# Recognition of a Hymenobacter SpoIIAA-like protein by a minibinder

The target was a SpoIIAA-like protein from Hymenobacter.

Target sequence: MILRVDSLYFQYDISLRLVRWQWHGSMDLLKFQRAFEGLADFSRQHHISKWLADTSDMPLVGFEEQVWLGEQWLPQFARLGVYKIGLVLPLKQHNALVVEHLMFDEQHYMPSSVQFFSDAAAALDWLTDSAPGIAALEQEWQANYGSDLEKPDQALLSPWPPEPVPLSSAG

Starting binder sequence: MKLTEEEYQALLDRLLAEAEELAQGLDPFSADFTPEDRREHRRRREANNRVWKAIFALMRAYRLQ

Predicted structure:
Amino acid sequence: MILRVDSLYFQYDISLRLVRWQWHGSMDLLKFQRAFEGLADFSRQHHISKWLADTSDMPLVGFEEQVWLGEQWLPQFARLGVYKIGLVLPLKQHNALVVEHLMFDEQHYMPSSVQFFSDAAAALDWLTDSAPGIAALEQEWQANYGSDLEKPDQALLSPWPPEPVPLSSAG
Amino acid sequence: MKLTEEEYQALLDRLLAEAEELAQGLDPFSADFTPEDRREHRRRREANNRVWKAIFALMRAYRLQ
Repeated sequence: MILRVDSLYFQYDISLRLVRWQWHGSMDLLKFQRAFEGLADFSRQHHISKWLADTSDMPLVGFEEQVWLGEQWLPQFARLGVYKIGLVLPLKQHNALVVEHLMFDEQHYMPSSVQFFSDAAAALDWLTDSAPGIAALEQEWQANYGSDLEKPDQALLSPWPPEPVPLSSAG
Repeated sequence: MKLTEEEYQALLDRLLAEAEELAQGLDPFSADFTPEDRREHRRRREANNRVWKAIFALMRAYRLQ
């Protein structure tokens, strides 16, 4: 399934408990915060357990973004049920150092299973243990995001959905 | 023993080239993707992941020396 959101190419599959995202467009602190808060909220609401985090085309992640990520976002992320991340590595060396920092200096907030990939196809195959139908997920992705032939200035992207009502526990 | 910048860059370039080579080849979404192709793709994927772990360990070791 495709969800049109600001700053991210975004795909999900509820039966696989999977989210795939890739940064799109420019970056500033507000956009970064909104995107990562939305990822956490969606993952909480839909019980997402697996992320395909495609950081290959991500803009430079600045100092303020890194500080906020570590101090504010990671503690809440660590309480989610995301246990498996396929991380498609950034092309920019600066952003590779950000990943290195997460893995060594913030490691207790990171999921138990994080693996690194040069491409999204390998990550998707690993995340799903080669489940049937993953080719359809890639076809859906390519049909919606693979060619941006129409690059309008007027993004008709909706904001992130309203924050979901918390699921009440029986008890 | 500390690495010089030249030694560090040479090691990093070698590991990056290995990662690129391991990522080439098989398309798991190809209609012609056999079970044997899948086993080879998995082998390459696992090797590529180990190379990236080594790259990050090298980057950290150089930065902290």

Binding was never measured; all structures and outcomes here were computed predictions.

## Round 1

The starting binder, the first baseline, received p.Met59Leu/p.Arg63Thr in helix 2. Met59 had packed against target Ala96 and Leu97, and Arg63 had formed a salt bridge with target Glu100. The mutations were expected to reduce affinity sharply. Leu59 kept the same partners, but Thr63 only grazed target Leu97, making the lost charge pair the likelier cause.

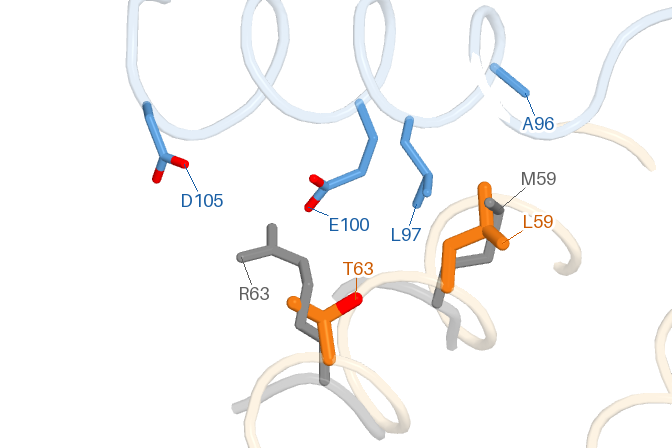
The p.Met59Leu/p.Arg63Thr mutations, with old side chains gray, new ones orange, and target Ala96, Leu97, Glu100 and Asp105 blue. Only one of the repeated predictions is pictured each time, with dashes for its possible hydrogen bonds; some don't hold up in repeat predictions, and the text doesn't count them.

## Round 2

In p.Phe29Tyr/p.Lys53Gly, the binder's loop and helix 2 both changed. Loop residue Phe29 had rested against target Ala121, Leu124, Ile134, Ala135 and Glu138, and Lys53 against target Phe116. By the model, binding became less likely. Tyr29 lost Leu124, and Gly53 made no lasting contact. A hydroxyl may have suited this largely nonpolar patch poorly, or glycine may have loosened the helix.

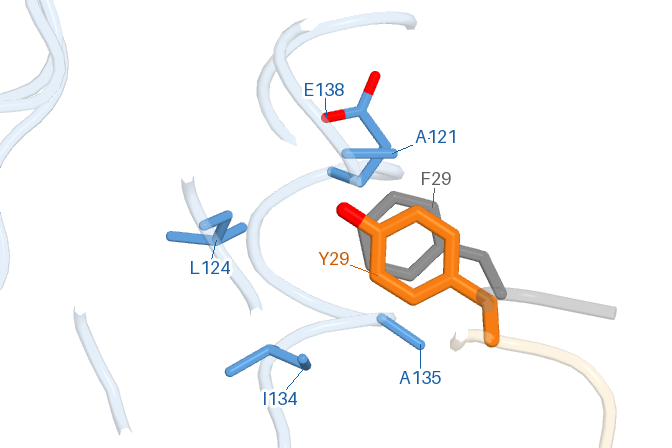
The p.Phe29Tyr mutation beside target Ala121, Leu124 and Ile134.

## Round 3

Next, p.Phe29Ile/p.Met59Val altered the binder's contacts with the target's Leu124 patch and with its Ala96 and Leu97. Predicted affinity fell steeply. The binder could not be placed reliably, so no new contacts explained this; shorter, β-branched side chains perhaps filled these sites poorly.

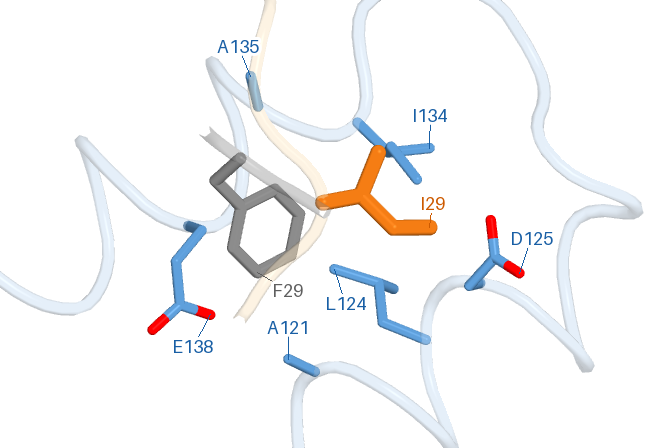
The p.Phe29Ile variant laid onto the baseline pose, near target Leu124 and Ile134.

## Round 4

The pair p.Phe29Lys/p.Arg38Gln replaced the loop's nonpolar ring and a helix 2 arginine that had salt-bridged target Asp125 and hydrogen-bonded target Ser130. The model rated binding far less likely. Lys29 merely brushed target Glu138, while Gln38 retained only the Ser130 bond. Lost packing and lost charge pairing probably both contributed.

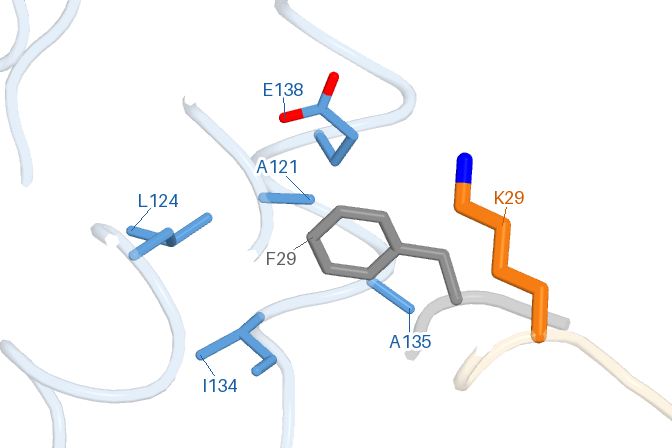
Target Leu124, Ile134 and Glu138 around p.Phe29Lys.

## Round 5

The mutations were p.Pro28Ile/p.Phe29Met/p.Phe56His. Binder Pro28, beside Phe29, had touched target Ala121; Phe56 in helix 2 had nestled among target Leu89, Ala96, Val99, Glu100 and Phe116. A large loss of affinity was expected. No dependable pose emerged. Polar histidine plausibly suited this greasy site badly, although the loop changes could also have been responsible.

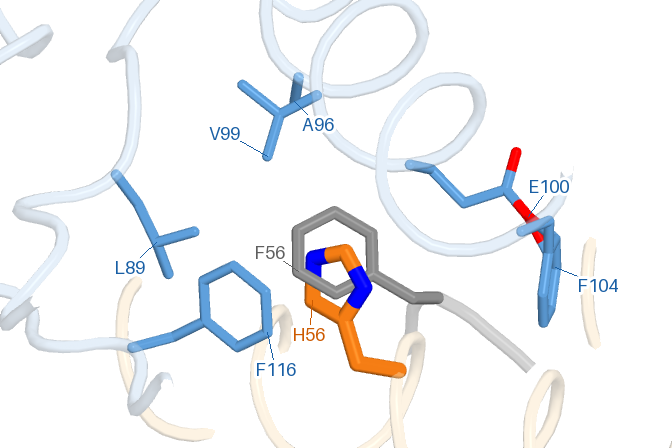
The p.Phe56His mutation among target Leu89, Val99 and Phe116.

## Round 6

With p.Arg38Ser/p.Arg60Asn/p.Arg63Asn, helix 2 exchanged arginines for neutral residues. Arg38 had paired with target Asp125, Arg60 with target Glu100 and Asp105, and Arg63 with Glu100. This variant was much less likely to bind, by the model. Its placement was uncertain, but the result suggested that these acidic surfaces needed positive partners.

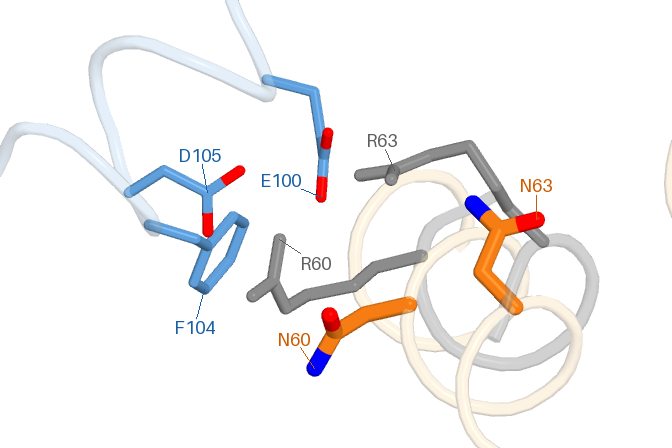
The p.Arg60Asn/p.Arg63Asn mutations with target Glu100, Phe104 and Asp105.

## Round 7

Before p.Leu12Gln/p.Arg38Asn/p.Asn49His, binder Leu12 in helix 1 had grazed target Gln93, and Arg38 had held target Asp125 and Ser130. Asn49 in helix 2 had touched target Gln115 and hydrogen-bonded the Phe116 backbone. Affinity was expected to decline. Gln12 bonded to Gln93 and His49 kept the backbone bond, but Asn38 disengaged, a loss that apparently outweighed gains elsewhere.

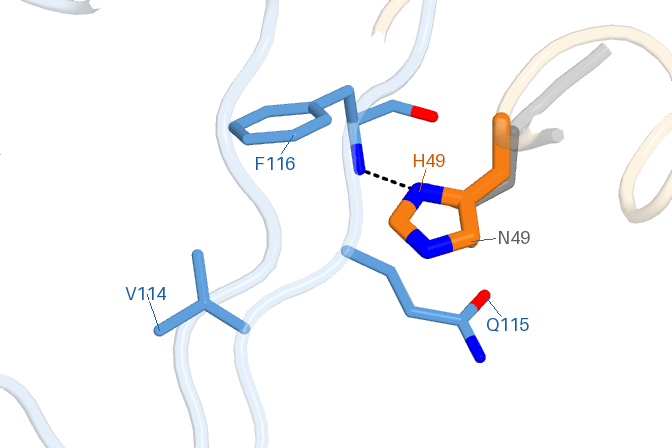
The p.Asn49His mutation alongside target Val114, Gln115 and Phe116.

## Round 8

The pair p.Leu16Tyr/p.Arg42Met changed Leu16 in helix 1, which had no stable target contact, and Arg42 in helix 2, which had skimmed target Asp129. It was expected to enhance affinity greatly and became the baseline. Tyr16 packed against target Gln93, while Met42 held no contact. Binder Gln9 and Asn48 gained hydrogen bonds to target Gln93 and the Ser118 backbone, respectively. The larger ring probably recruited helix 1 to the interface, though neither mutation was tested alone.

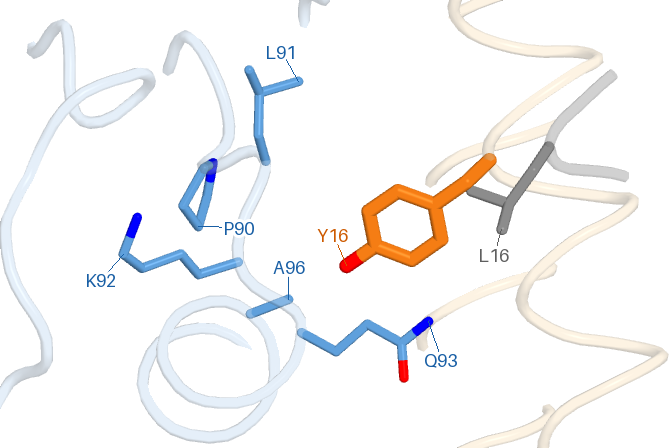
The p.Leu16Tyr mutation near target Leu91, Lys92 and Gln93.

## Round 9

In p.Glu21Asp/p.Phe29Leu/p.Met59Phe, a noncontacting helix 1 residue changed alongside those facing target Leu124 and Leu97. The model judged binding less likely than for the new baseline. Leu29 lost target Leu124 and Ala135. Phe59 reached target Gln93 and Glu100, but binder Gln9 and Tyr16 released Gln93, suggesting that the ring competed with helix 1.

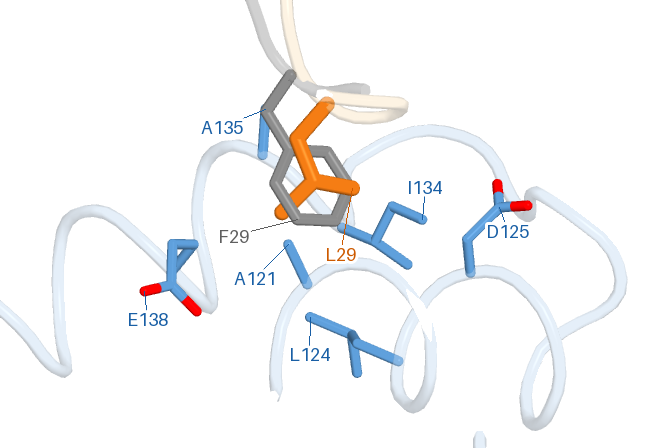
Target Leu124, Ile134 and Ala135 around p.Phe29Leu.

## Round 10

The set p.Leu26Pro/p.Ala31Glu/p.Glu46Asp changed two loop positions and one in helix 2, none in steady contact with the target. It was expected to enhance affinity and was carried into the baseline. Only Asp46 reached the target, lightly, at Gln115. Binder His41 gained a hydrogen bond to target Asp125, and Asn49 regained packing against Gln115. The effect was possibly indirect, such as proline stiffening the loop.

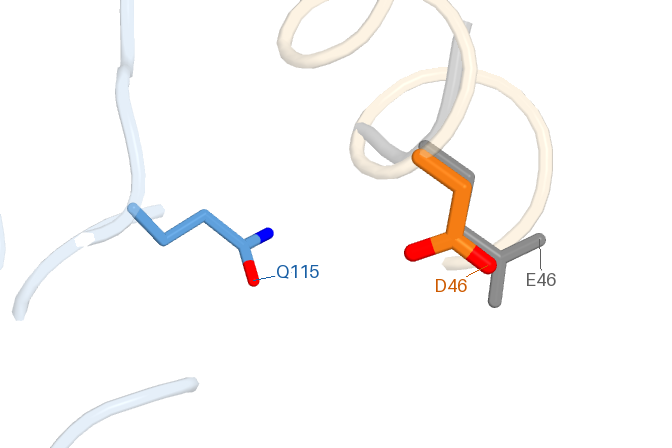
The p.Glu46Asp mutation beside target Gln115.

## Round 11

Next came p.Ala23Pro/p.Arg38Tyr. Ala23 in helix 1 had brushed target Ser118 and Asp119, and Arg38 had engaged target Asp125 and Ser130. Modelled binding became far less likely. Tyr38 only skimmed Ser130, and binder Asn48 and Trp52 lost their hydrogen bonds to Ser118. Proline may have distorted helix 1, compounding the missing salt bridge.

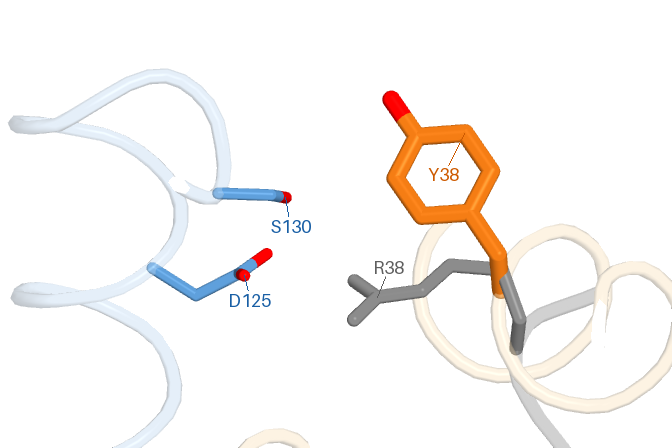
The p.Arg38Tyr mutation with target Asp125 and Ser130.

## Round 12

The mutations p.Leu12Phe/p.Phe29Asn/p.Arg63Ala replaced binder residues contacting target Gln93, the Leu124 patch and Glu100, respectively. They were expected to reduce affinity substantially. Phe12 still met Gln93, but binder Tyr16 no longer did. Asn29 retained only target Ala135 and Glu138, and Ala63 disengaged, so the damage was probably spread across the interface.

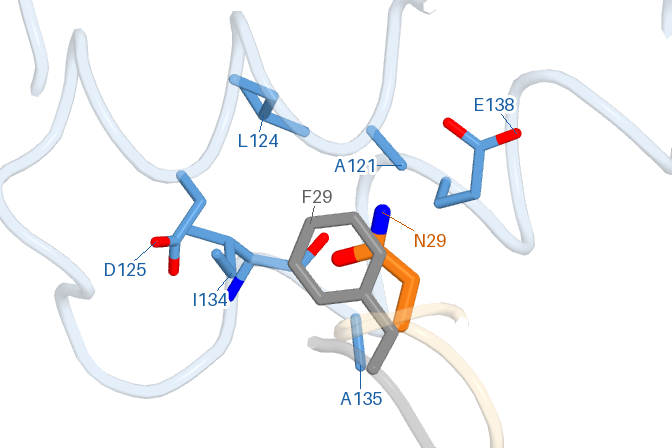
The p.Phe29Asn mutation near target Leu124, Ala135 and Glu138.

## Round 13

Before p.Asp27Asn/p.Asp37Glu/p.Met59Phe, the binder's loop Asp27 had grazed target Ala121, Asp37 in helix 2 had no steady partner, and Met59 had covered target Ala96, Leu97 and Glu100. Predicted affinity dropped markedly. Phe59 again reached target Gln93, while binder Leu12 and Tyr16 lost it, echoing the apparent competition in round 9.

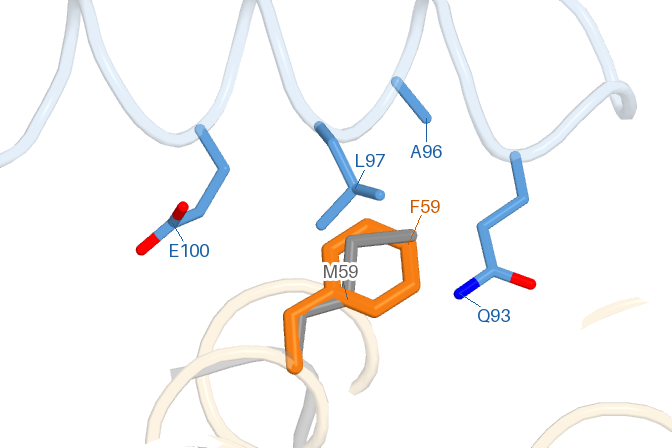
Target Gln93, Ala96, Leu97 and Glu100 around p.Met59Phe.

## Round 14

The set p.Gln9Arg/p.Leu12Phe/p.Lys53Arg enlarged helix 1 partners of target Gln93 and the lysine lying against target Phe116. Binding was much less likely, by the model. Arg53 added a bond to the target's Val114 backbone, but Arg9 and Phe12 scarcely reached Gln93, and binder Tyr16 lost it. Bulkier residues seemingly disturbed helix 1's fit.

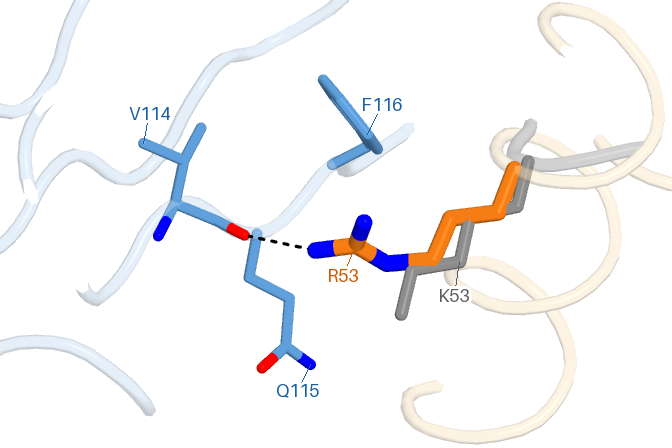
The p.Lys53Arg mutation alongside target Val114, Gln115 and Phe116.

## Round 15

In p.Leu12Gln/p.Phe56Leu, the binder exchanged a leucine touching target Gln93 and the ring seated among target Leu89, Val99 and Phe116. A steep reduction in affinity was expected. Gln12 made only glancing contact, and Leu56 lost target Leu89, Ala96 and Phe104. Leucine, though nonpolar, was probably too small to span the site.

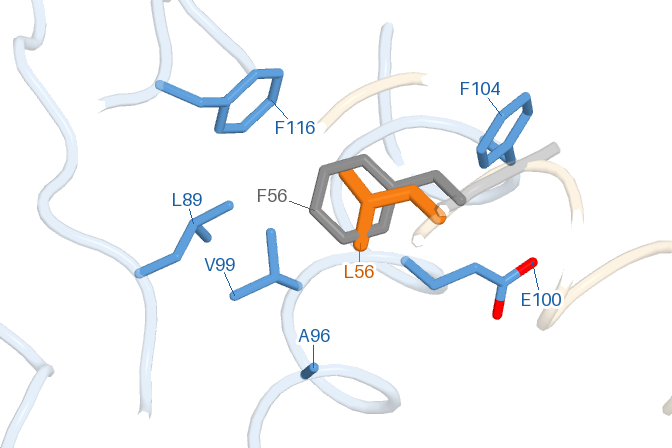
The p.Phe56Leu mutation among target Leu89, Ala96, Phe104 and Phe116.

## Round 16

The combination p.Gln9Arg/p.Arg38Gln/p.Met59Phe altered binder residues that had hydrogen-bonded target Gln93, salt-bridged target Asp125 and covered target Leu97, respectively. The model found binding far less likely. No trustworthy arrangement emerged; the contact losses seen earlier with these mutations may have accumulated.

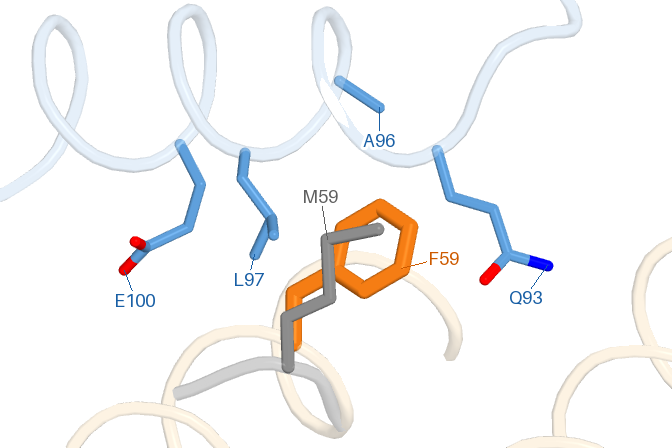
The p.Met59Phe variant laid onto the baseline pose, near target Gln93 and Leu97.

## Round 17

Before p.Pro28Ile/p.Arg60Ile, binder Pro28 had lain against target Ala121 and Asp125, while Arg60 had paired with target Glu100 and Asp105 and touched Phe104. The mutations were expected to reduce affinity. Ile28 kept its partners, although neighbouring Phe29 lost target Leu124. Ile60 packed against Glu100 and Phe104, which probably could not replace the salt bridges.

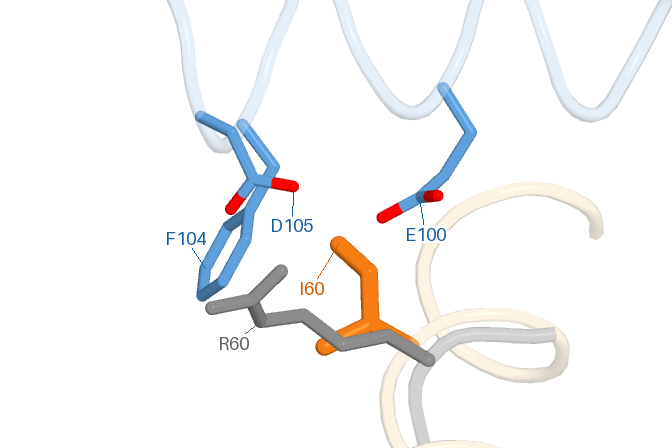
The p.Arg60Ile mutation with target Glu100, Phe104 and Asp105.

## Round 18

The pair p.Asn49Phe/p.Phe56Tyr changed the binder amide bonded to the target's Phe116 backbone and the ring packed beside target Val99. By the model, the chance of binding fell greatly. With the pose unresolved, reasons were speculative: phenylalanine's side chain could not supply that hydrogen bond, and tyrosine may have buried an unpaired hydroxyl.

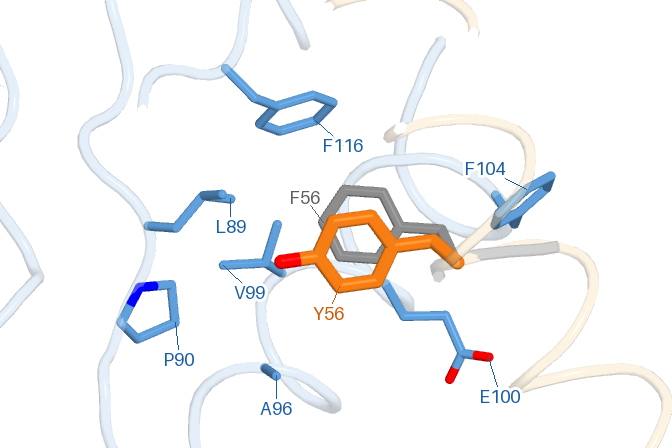
Target Leu89, Pro90, Val99 and Phe116 around p.Phe56Tyr.

## Round 19

The mutations were p.Tyr16Asn/p.Arg45Ala/p.Asn48Thr. Binder Tyr16 had covered target Leu91 and Gln93. In helix 2, Arg45 had lain across target Phe117, Ala122 and Trp126 while pairing with Asp125, and Asn48 had bonded to target Ser118. Much weaker affinity was predicted. The binder docked differently, with Asn16 at target Gln115 and Phe116, and Ala45 and Thr48 near target Gln107. The replaced side chains had probably helped fix its orientation.

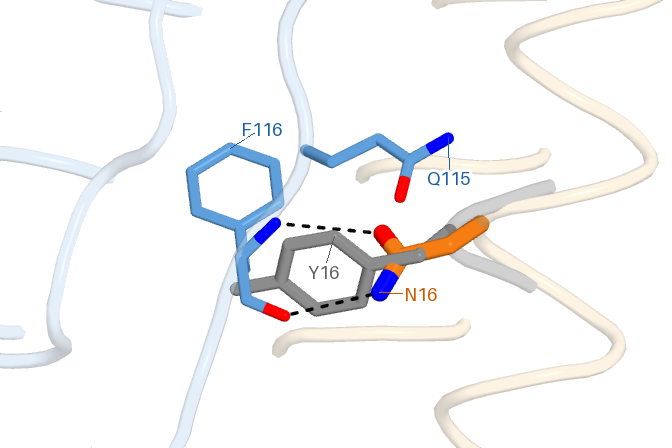
The p.Tyr16Asn mutation near target Gln115 and Phe116, with the old binder laid onto the new pose.

## What the predictions favored

The best design was the round 10 baseline, carrying p.Leu16Tyr/p.Leu26Pro/p.Ala31Glu/p.Arg42Met/p.Glu46Asp. Its interface was modelled confidently, and it was predicted to be far more likely to bind than the starting design.

Final binder sequence: MKLTEEEYQALLDRLYAEAEELAQGPDPFSEDFTPEDRREHMRRRDANNRVWKAIFALMRAYRLQ

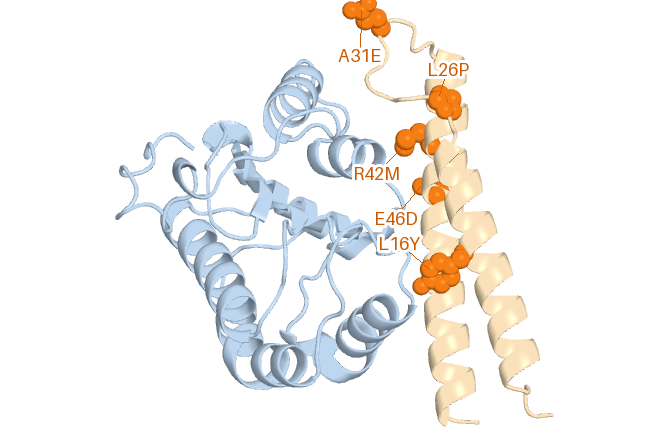
The final complex, with the target pale blue, the binder pale orange and side chains differing from the start as orange spheres.

Because mutations always came in groups, preferences at single positions remained inferences. The predictions favored phenylalanine at binder positions 29 and 56, filling the target's nonpolar patches around Leu124 and Val99, with flexible Met59 over target Ala96 and Leu97. They favored binder arginines at 38 and 45 opposite target Asp125, and at 60 and 63 by the target's Glu100 and Asp105 patch. Between these regions, binder Asn48, Asn49 and the unvaried Trp52 supplied hydrogen bonds along target Phe116 to Ser118. On helix 1, Gln9, Leu12 and Tyr16 gathered around target Gln93.

The predictions disfavored variants that shrank or added polarity to either phenylalanine, neutralized the interface arginines, added bulk at binder positions 9, 12 or 59, or placed proline or glycine in a helix.